Side-chain swaps in an antibody Fv against a pyridoxamine 5'-phosphate oxidase

The target was pyridoxamine 5'-phosphate oxidase from an unclassified Brooklawnia, possibly a single domain of it: MTIPVDVDQLAKVLGRFGPGYLLTLKPPQADGPAVKVHCVDPVFDDGRLLVPCEHRSAIDNAGQDPRVTIVWPPLVHHGHSLIVDGSAAVHRDRLVVDIVGAILHRPDAHSDGPDWVFGD

The starting binder was an Fv, with each chain numbered sequentially: VH: EVKLLESGGGLVQPGGSQKLSCAASGFSFDGFRMSWVRQAPGKGLEWIGEIKADTGETNYTPSLKDKFIISRDNAKNTLYLQMSKVRSEDTALYYCARGYRGALAYWGQGTTLTVSS VL: DIVMTQAAFSNPVTLGTSASISCRSSKSVLSDYGELELYWYLQKPGQSPQLLIYQASNRFSGVPDRFSSSGSGTDFTLRISRVEAEDVGVYYCAQNIDGLTTFGGGTKLEIK

Predicted complex (target, then binder):
Amino acid sequence: MTIPVDVDQLAKVLGRFGPGYLLTLKPPQADGPAVKVHCVDPVFDDGRLLVPCEHRSAIDNAGQDPRVTIVWPPLVHHGHSLIVDGSAAVHRDRLVVDIVGAILHRPDAHSDGPDWVFGD
Amino acid sequence: EVKLLESGGGLVQPGGSQKLSCAASGFSFDGFRMSWVRQAPGKGLEWIGEIKADTGETNYTPSLKDKFIISRDNAKNTLYLQMSKVRSEDTALYYCARGYRGALAYWGQGTTLTVSS
Amino acid sequence: DIVMTQAAFSNPVTLGTSASISCRSSKSVLSDYGELELYWYLQKPGQSPQLLIYQASNRFSGVPDRFSSSGSGTDFTLRISRVEAEDVGVYYCAQNIDGLTTFGGGTKLEIK
């Protein structure tokens, strides 16, 4: 179950979530899992996400491959997750993420949770 | 639908002060930088300044910095432009604009300020 | 300050043909994010400006694909293929380096 999120409304949507989880891509020849995951507190600004990030591996990964995803888990039981796909650029102590797409998602098994209502 | 509506223009005497407002709707106001741009009759666009969403930091065209104060009230979805010591050169149509990735993506219809001679 | 320079008038064009509008910046408009902070706006007669192109090459929502922009560093061109009567107006380029926006003087598109 997927609801597209317009960038014009994303700041309000973000306000209904806690911390996010940033996924970055490791170099193709790296050992172990293909992605690195870090807990982050992104801020929406003017059509971009500003991701303060002290983690060198996330910065190095984004610098090598700019494709990133950020996932916010629901704060309520069987609520929606927010998923943003983006393209990251490294700027000093943060990633600047241009948003490619944003969706609210939950599996059908979670449809007994509260519906998403925009405008609040 | 993004909507921006400027108000507070009108006739002002030289040396006076004026405060313009821009009412915003249809988007998460506190997530976007907002800007003021003016256009004197028959002239081009002149950027006055902006106020950022995340920090509330303001930037101004350097020659206008001491003349204008930009502020915002996120609870009221309203952008403001305070002007002081107006001169005839300040006669213009004043636009409110919403940012998007460095652009001025949406514009109001503007409000006209006329400084009487 | 970065000065944006445009000619006041384009070469007059015949409907259905291509037009080009040039813009030159006094300094590079490449941000430390690696983005070209170059923007194109159209102001139709009696209307507010509207965004056409952001970050040098991206068309804003609802802008026809006959509008495109190219260029690098300090020299940029807006190209309009198959010019229509509704394209009449003044075209402004602008830059946004270090949080300061500067508009060019505007180029009026004229139809023969």

The site joined a helical stretch of the target (V7 to K12) to an acidic turn and its flanking strands (V43 to L50), with H91, V96 and D98 alongside. Heavy CDR-H1 lay along the helix and shared the turn with CDR-H3, while light CDR-L1 faced the strands. All structures here were computed, so every effect on binding is a prediction rather than a measurement. Each candidate was compared with the parent sequence, meaning the best design up to that point.

Candidate 1, with heavy Y100F, heavy R101Q and light Y33R, was predicted to be better able to bind the target. In CDR-H3, heavy R101 had paired with target D98 but also sat near the positive target R48. Glutamine gave up the salt bridge and the repulsion, kept the hydrogen bonds to target D46, and added one to the target G47 backbone. Heavy F100 still touched G47 but lost tyrosine's contacts with target V7 and D46. Light R33 kept its predecessor's contact with target H91 and reached V96, though it lay near R48. Target R48 traded its salt bridge with light E37 for one with light E35 and gained a hydrogen bond from light Q55. Relief of charge repulsion at heavy 101 may have helped, but no swap was isolated. All three were carried forward.

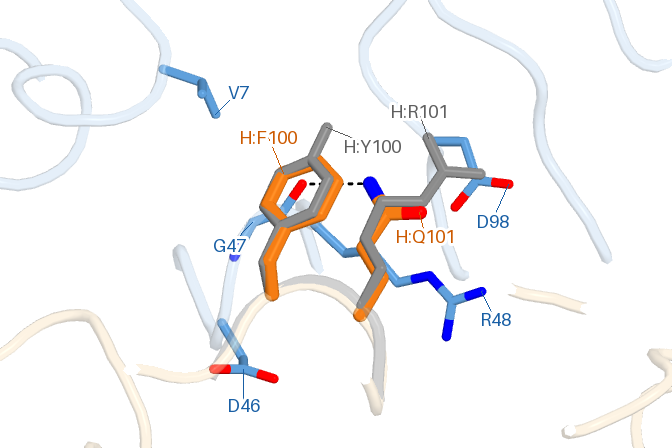
Heavy R101Q and Y100F near target V7, D46, G47, R48 and D98, with old side chains gray, new ones orange and target residues blue. Here and below, any dashes link polar atoms that lie close in one sampled model; some don't hold up in repeat predictions, and the text doesn't count them.

Carrying heavy G26D and A53D, candidate 2 was greatly impaired in predicted binding. Heavy G26 had hydrogen-bonded through its backbone to target Q9, and heavy A53 in CDR-H2 had no lasting contact. The variant could not be placed reliably, so its contacts were unknown. Adding negative charge toward an acidic site was one plausible cause.

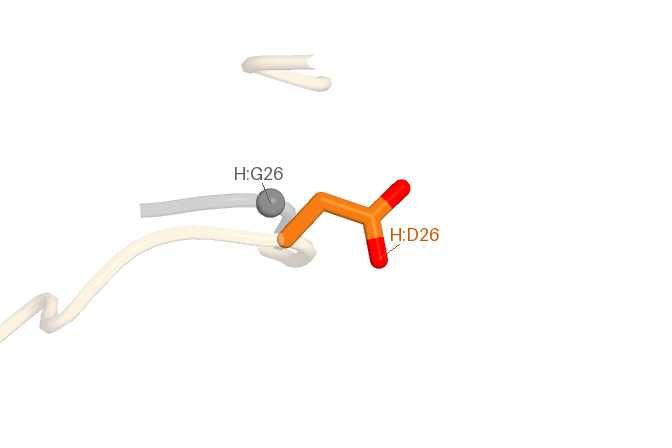
Heavy G26D laid onto the parent's pose, with no target residue close enough to draw.

What heavy F32Y did to modelled binding in candidate 3 was weaken it sharply. The phenylalanine had nestled against target D8, F44 and D46, between helix and turn. With tyrosine, no dependable pose emerged, suggesting that this spot could not accommodate an added hydroxyl.

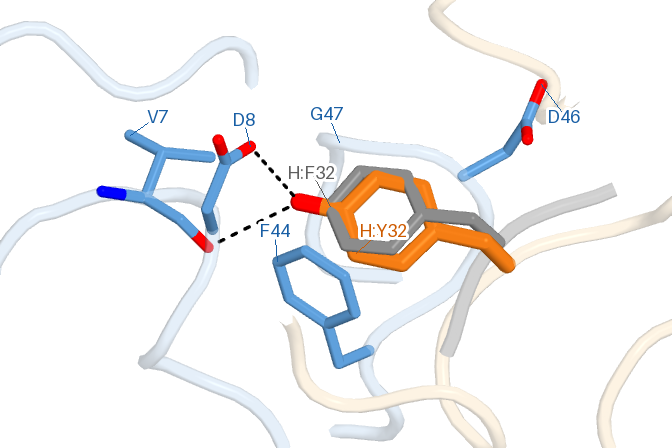
Heavy F32Y among target V7, D8, F44, D46 and G47.

For candidate 4, with heavy G26I, heavy F100W and light Q55W, predicted affinity fell steeply. The parent residues had touched target Q9, G47 and R48, respectively. Every swap added bulk, so crowding was possible, but the pose was too uncertain to single one out.

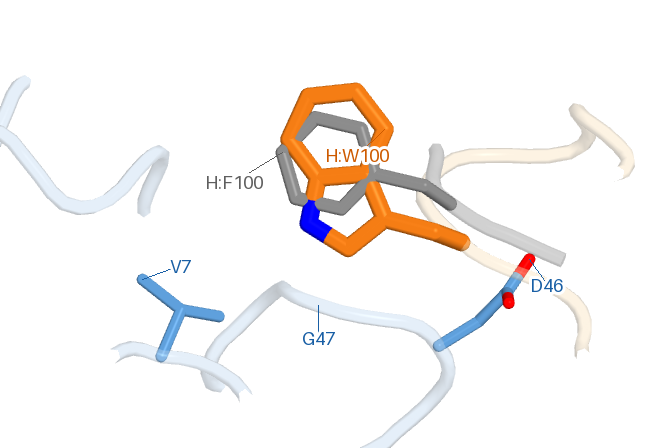
Heavy F100W near target V7, D46 and G47.

Candidate 5, with heavy A53M and R98T, was expected to be far less able to bind, and it had no trustworthy pose. Heavy R98 in CDR-H3 had formed a salt bridge with target D8, which short, neutral threonine could not reproduce. That loss was the likelier cause, although the methionine could not be excluded.

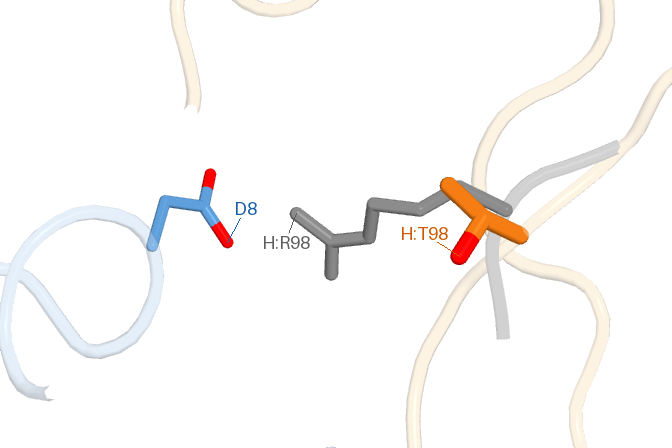
Heavy R98T laid onto the parent's pose, beside target D8.

Carrying light R33E, candidate 6 was severely impaired in computed binding. The arginine had rested against target H91 and V96. Glutamate might have seemed a natural partner for nearby target R48, yet the model found no settled placement. The old contacts did not explain this, though another acid beside light D32 and E35 may have been unfavorable.

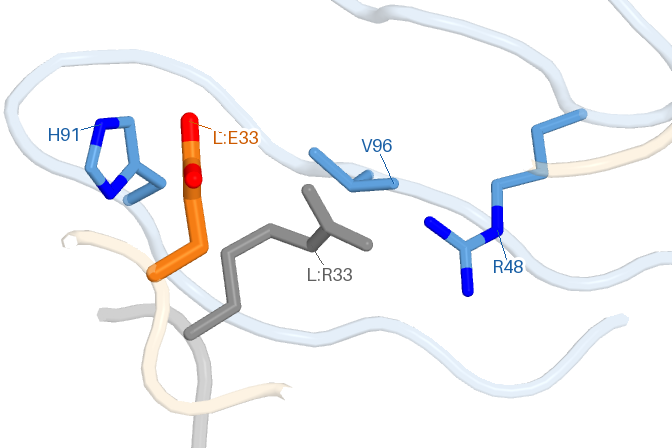
Light R33E near target R48, H91 and V96.

The effect of heavy D30S, heavy F100Y and light R33I in candidate 7 was to weaken predicted binding. Heavy position 30 had no steady contact with either residue, and both rings at heavy 100 touched target G47. Light I33 escaped the repulsion from target R48 and kept H91 but lost V96, while light D32 lost a hydrogen bond to H91. Isoleucine's shorter reach may have mattered, though it was not tested alone.

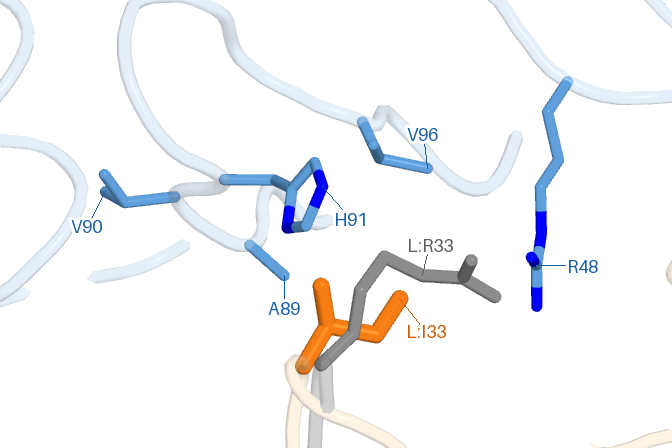
Light R33I near target R48, A89, H91 and V96.

For candidate 8, with heavy G31E, modelled affinity dropped far below that of the parent sequence. The glycine had made a backbone-to-backbone hydrogen bond with target D46. The variant's position was unresolved, but glutamate probably brought bulk and negative charge where the loop needed to approach the acidic turn closely.

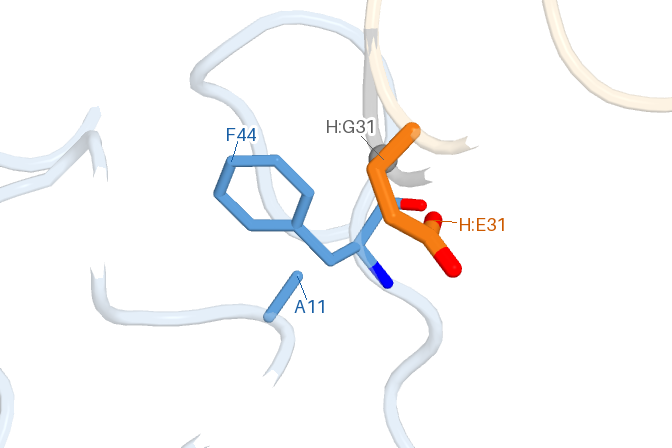
Heavy G31E near target A11 and F44.

Candidate 9, with heavy S28N and Q101P, was predicted to be much less able to bind and gave no reliable pose. Heavy S28 had hydrogen-bonded to the backbone of the target helix, and heavy Q101 to the turn. Proline lacks a backbone NH and could have disrupted the bonding to target D46, while asparagine may have crowded the helix.

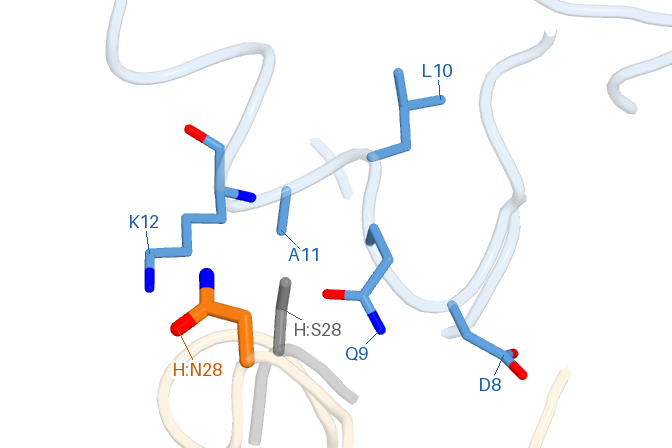
Heavy S28N laid onto the parent's pose, beside target D8, Q9, A11 and K12.

Carrying heavy S28A and R98N, candidate 10 was badly impaired in predicted binding. Alanine removed the hydroxyl facing the target helix, and asparagine removed the charge that had paired with target D8. With the pose in doubt, this candidate could not separate those losses.

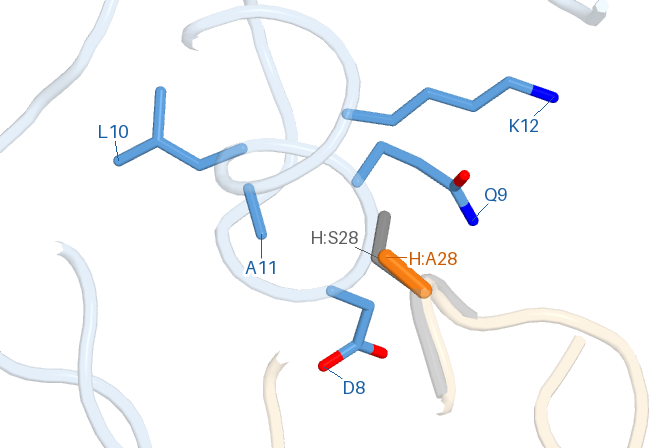
Heavy S28A laid onto the parent's pose, beside target D8, Q9, A11 and K12.

What heavy D54L did to computed binding in candidate 11 was strengthen it. This CDR-H2 aspartate had no steady contact in the parent sequence, and in the starting design it had sat near the like-charged target D45. Leucine lay against target V43 and D45, so the gain probably came from replacing an unhelpful acid with nonpolar contact. Light D32 lost its hydrogen bond to target H91 here too, suggesting that bond was dispensable. The swap joined the parent sequence.

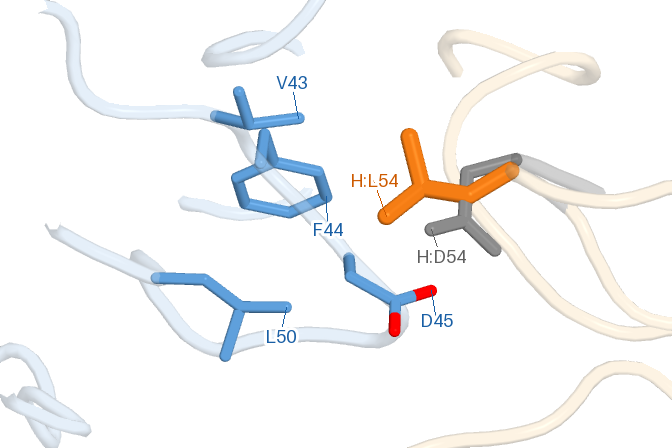
Heavy D54L near target V43, F44, D45 and L50.

For candidate 12, with heavy R98W, predicted affinity fell drastically, and no convincing pose remained. Tryptophan could not replace the salt bridge to target D8. This lone swap, together with the threonine and asparagine candidates, pointed to a need for arginine's charge and reach.

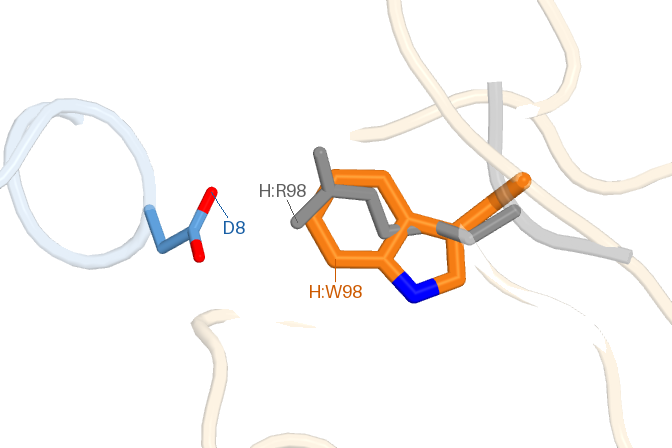
Heavy R98W laid onto the parent's pose, beside target D8.

Candidate 13, with heavy S28A and G102S, was expected to be better able to bind. Heavy A28 lost serine's side-chain hydrogen bonds but kept the backbone bond to target D8 and fitted against Q9, A11 and K12. Heavy S102 retained glycine's backbone bond to target D46, while heavy Q101 lost its bond to G47. The contacts did not show which swap helped, and both were kept. Alanine's acceptability here cast suspicion on heavy R98N in candidate 10.

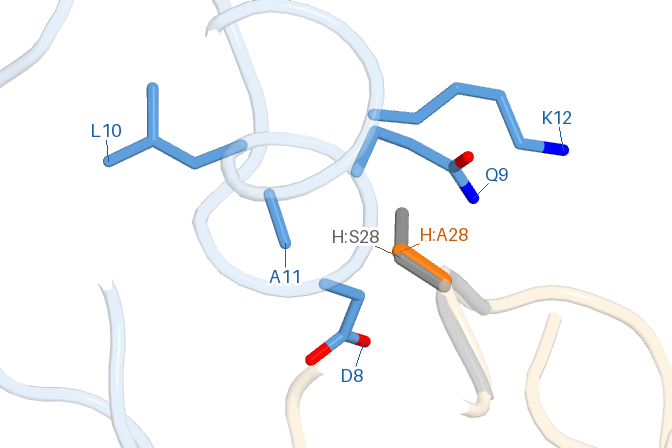
Heavy S28A beside target D8, Q9, A11 and K12.

Carrying heavy F100Y, candidate 14 was essentially unchanged in predicted binding. Both rings touched target G47, although tyrosine lacked a backbone hydrogen bond to D46 that phenylalanine made in this parent. The hydroxyl seemed to matter little here, and the parent sequence kept phenylalanine.

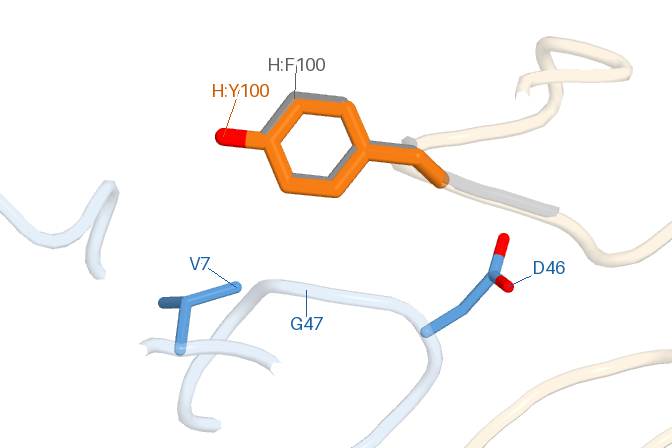
Heavy F100Y near target V7, D46 and G47.

The effect of heavy F27K and L54F in candidate 15 was to weaken modelled binding greatly. Heavy F27 had touched target D8, whereas lysine lay against target K12 and G119. Heavy D30 gained a salt bridge to K12, but heavy G26 lost its bond to target Q9, and heavy A28 lost contact with Q9 and A11. Heavy F54 kept target V43 but not D45. CDR-H1 appeared to have shifted on the helix, though either swap could have contributed to the decline.

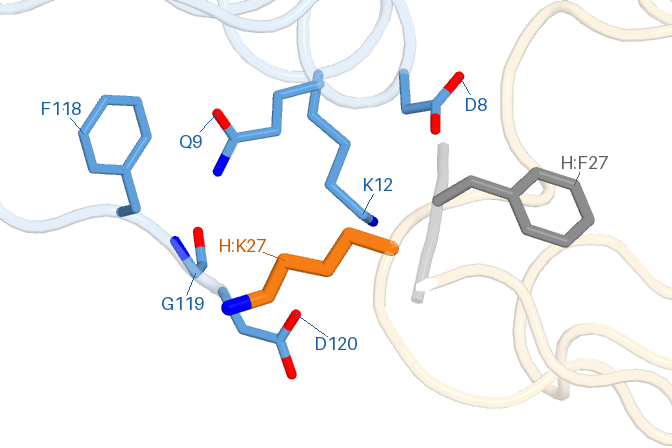
Heavy F27K near target D8, Q9, K12 and G119.

The best design was candidate 13, which had a confidently modelled interface and was predicted to bind far better than the start. It carried heavy S28A, D54L, Y100F, R101Q and G102S, plus light Y33R: VH: EVKLLESGGGLVQPGGSQKLSCAASGFAFDGFRMSWVRQAPGKGLEWIGEIKALTGETNYTPSLKDKFIISRDNAKNTLYLQMSKVRSEDTALYYCARGFQSALAYWGQGTTLTVSS VL: DIVMTQAAFSNPVTLGTSASISCRSSKSVLSDRGELELYWYLQKPGQSPQLLIYQASNRFSGVPDRFSSSGSGTDFTLRISRVEAEDVGVYYCAQNIDGLTTFGGGTKLEIK

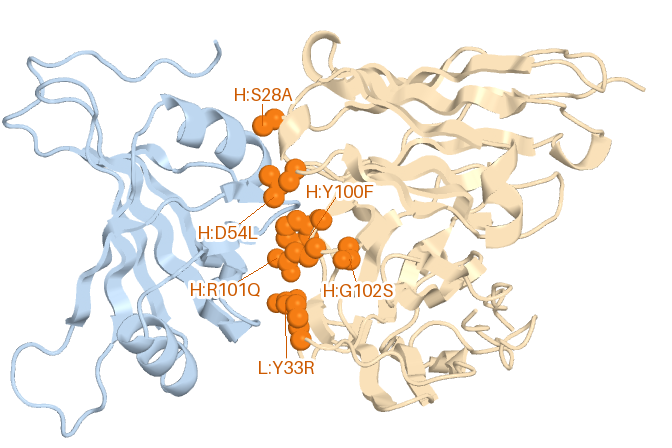
The final complex, with the target pale blue, the binder pale orange and side chains that differ from the start shown as orange spheres.

The predictions favored a binder that held both the target helix and the acidic turn. At target D8, they favored the salt bridge from heavy R98 and the rings of heavy F27 and F32, with a small residue at heavy 28. Target D46 was held by a salt bridge from heavy R33 and by backbone bonds from heavy G31 and CDR-H3, where neutral Q101 was part of an improved set and position 100 accepted phenylalanine or tyrosine. Leucine at heavy 54 suited target V43 and D45. On the light chain, the long R33 side chain covered target H91 and V96, while E35 and Q55 met target R48. The clearest things to avoid were replacing heavy R98, adding a hydroxyl to heavy F32, and putting glutamate at heavy 31 or light 33. Larger residues at heavy 26 or 53, lysine at heavy 27 and proline at heavy 101 also looked unfavorable, but were tested only alongside other swaps.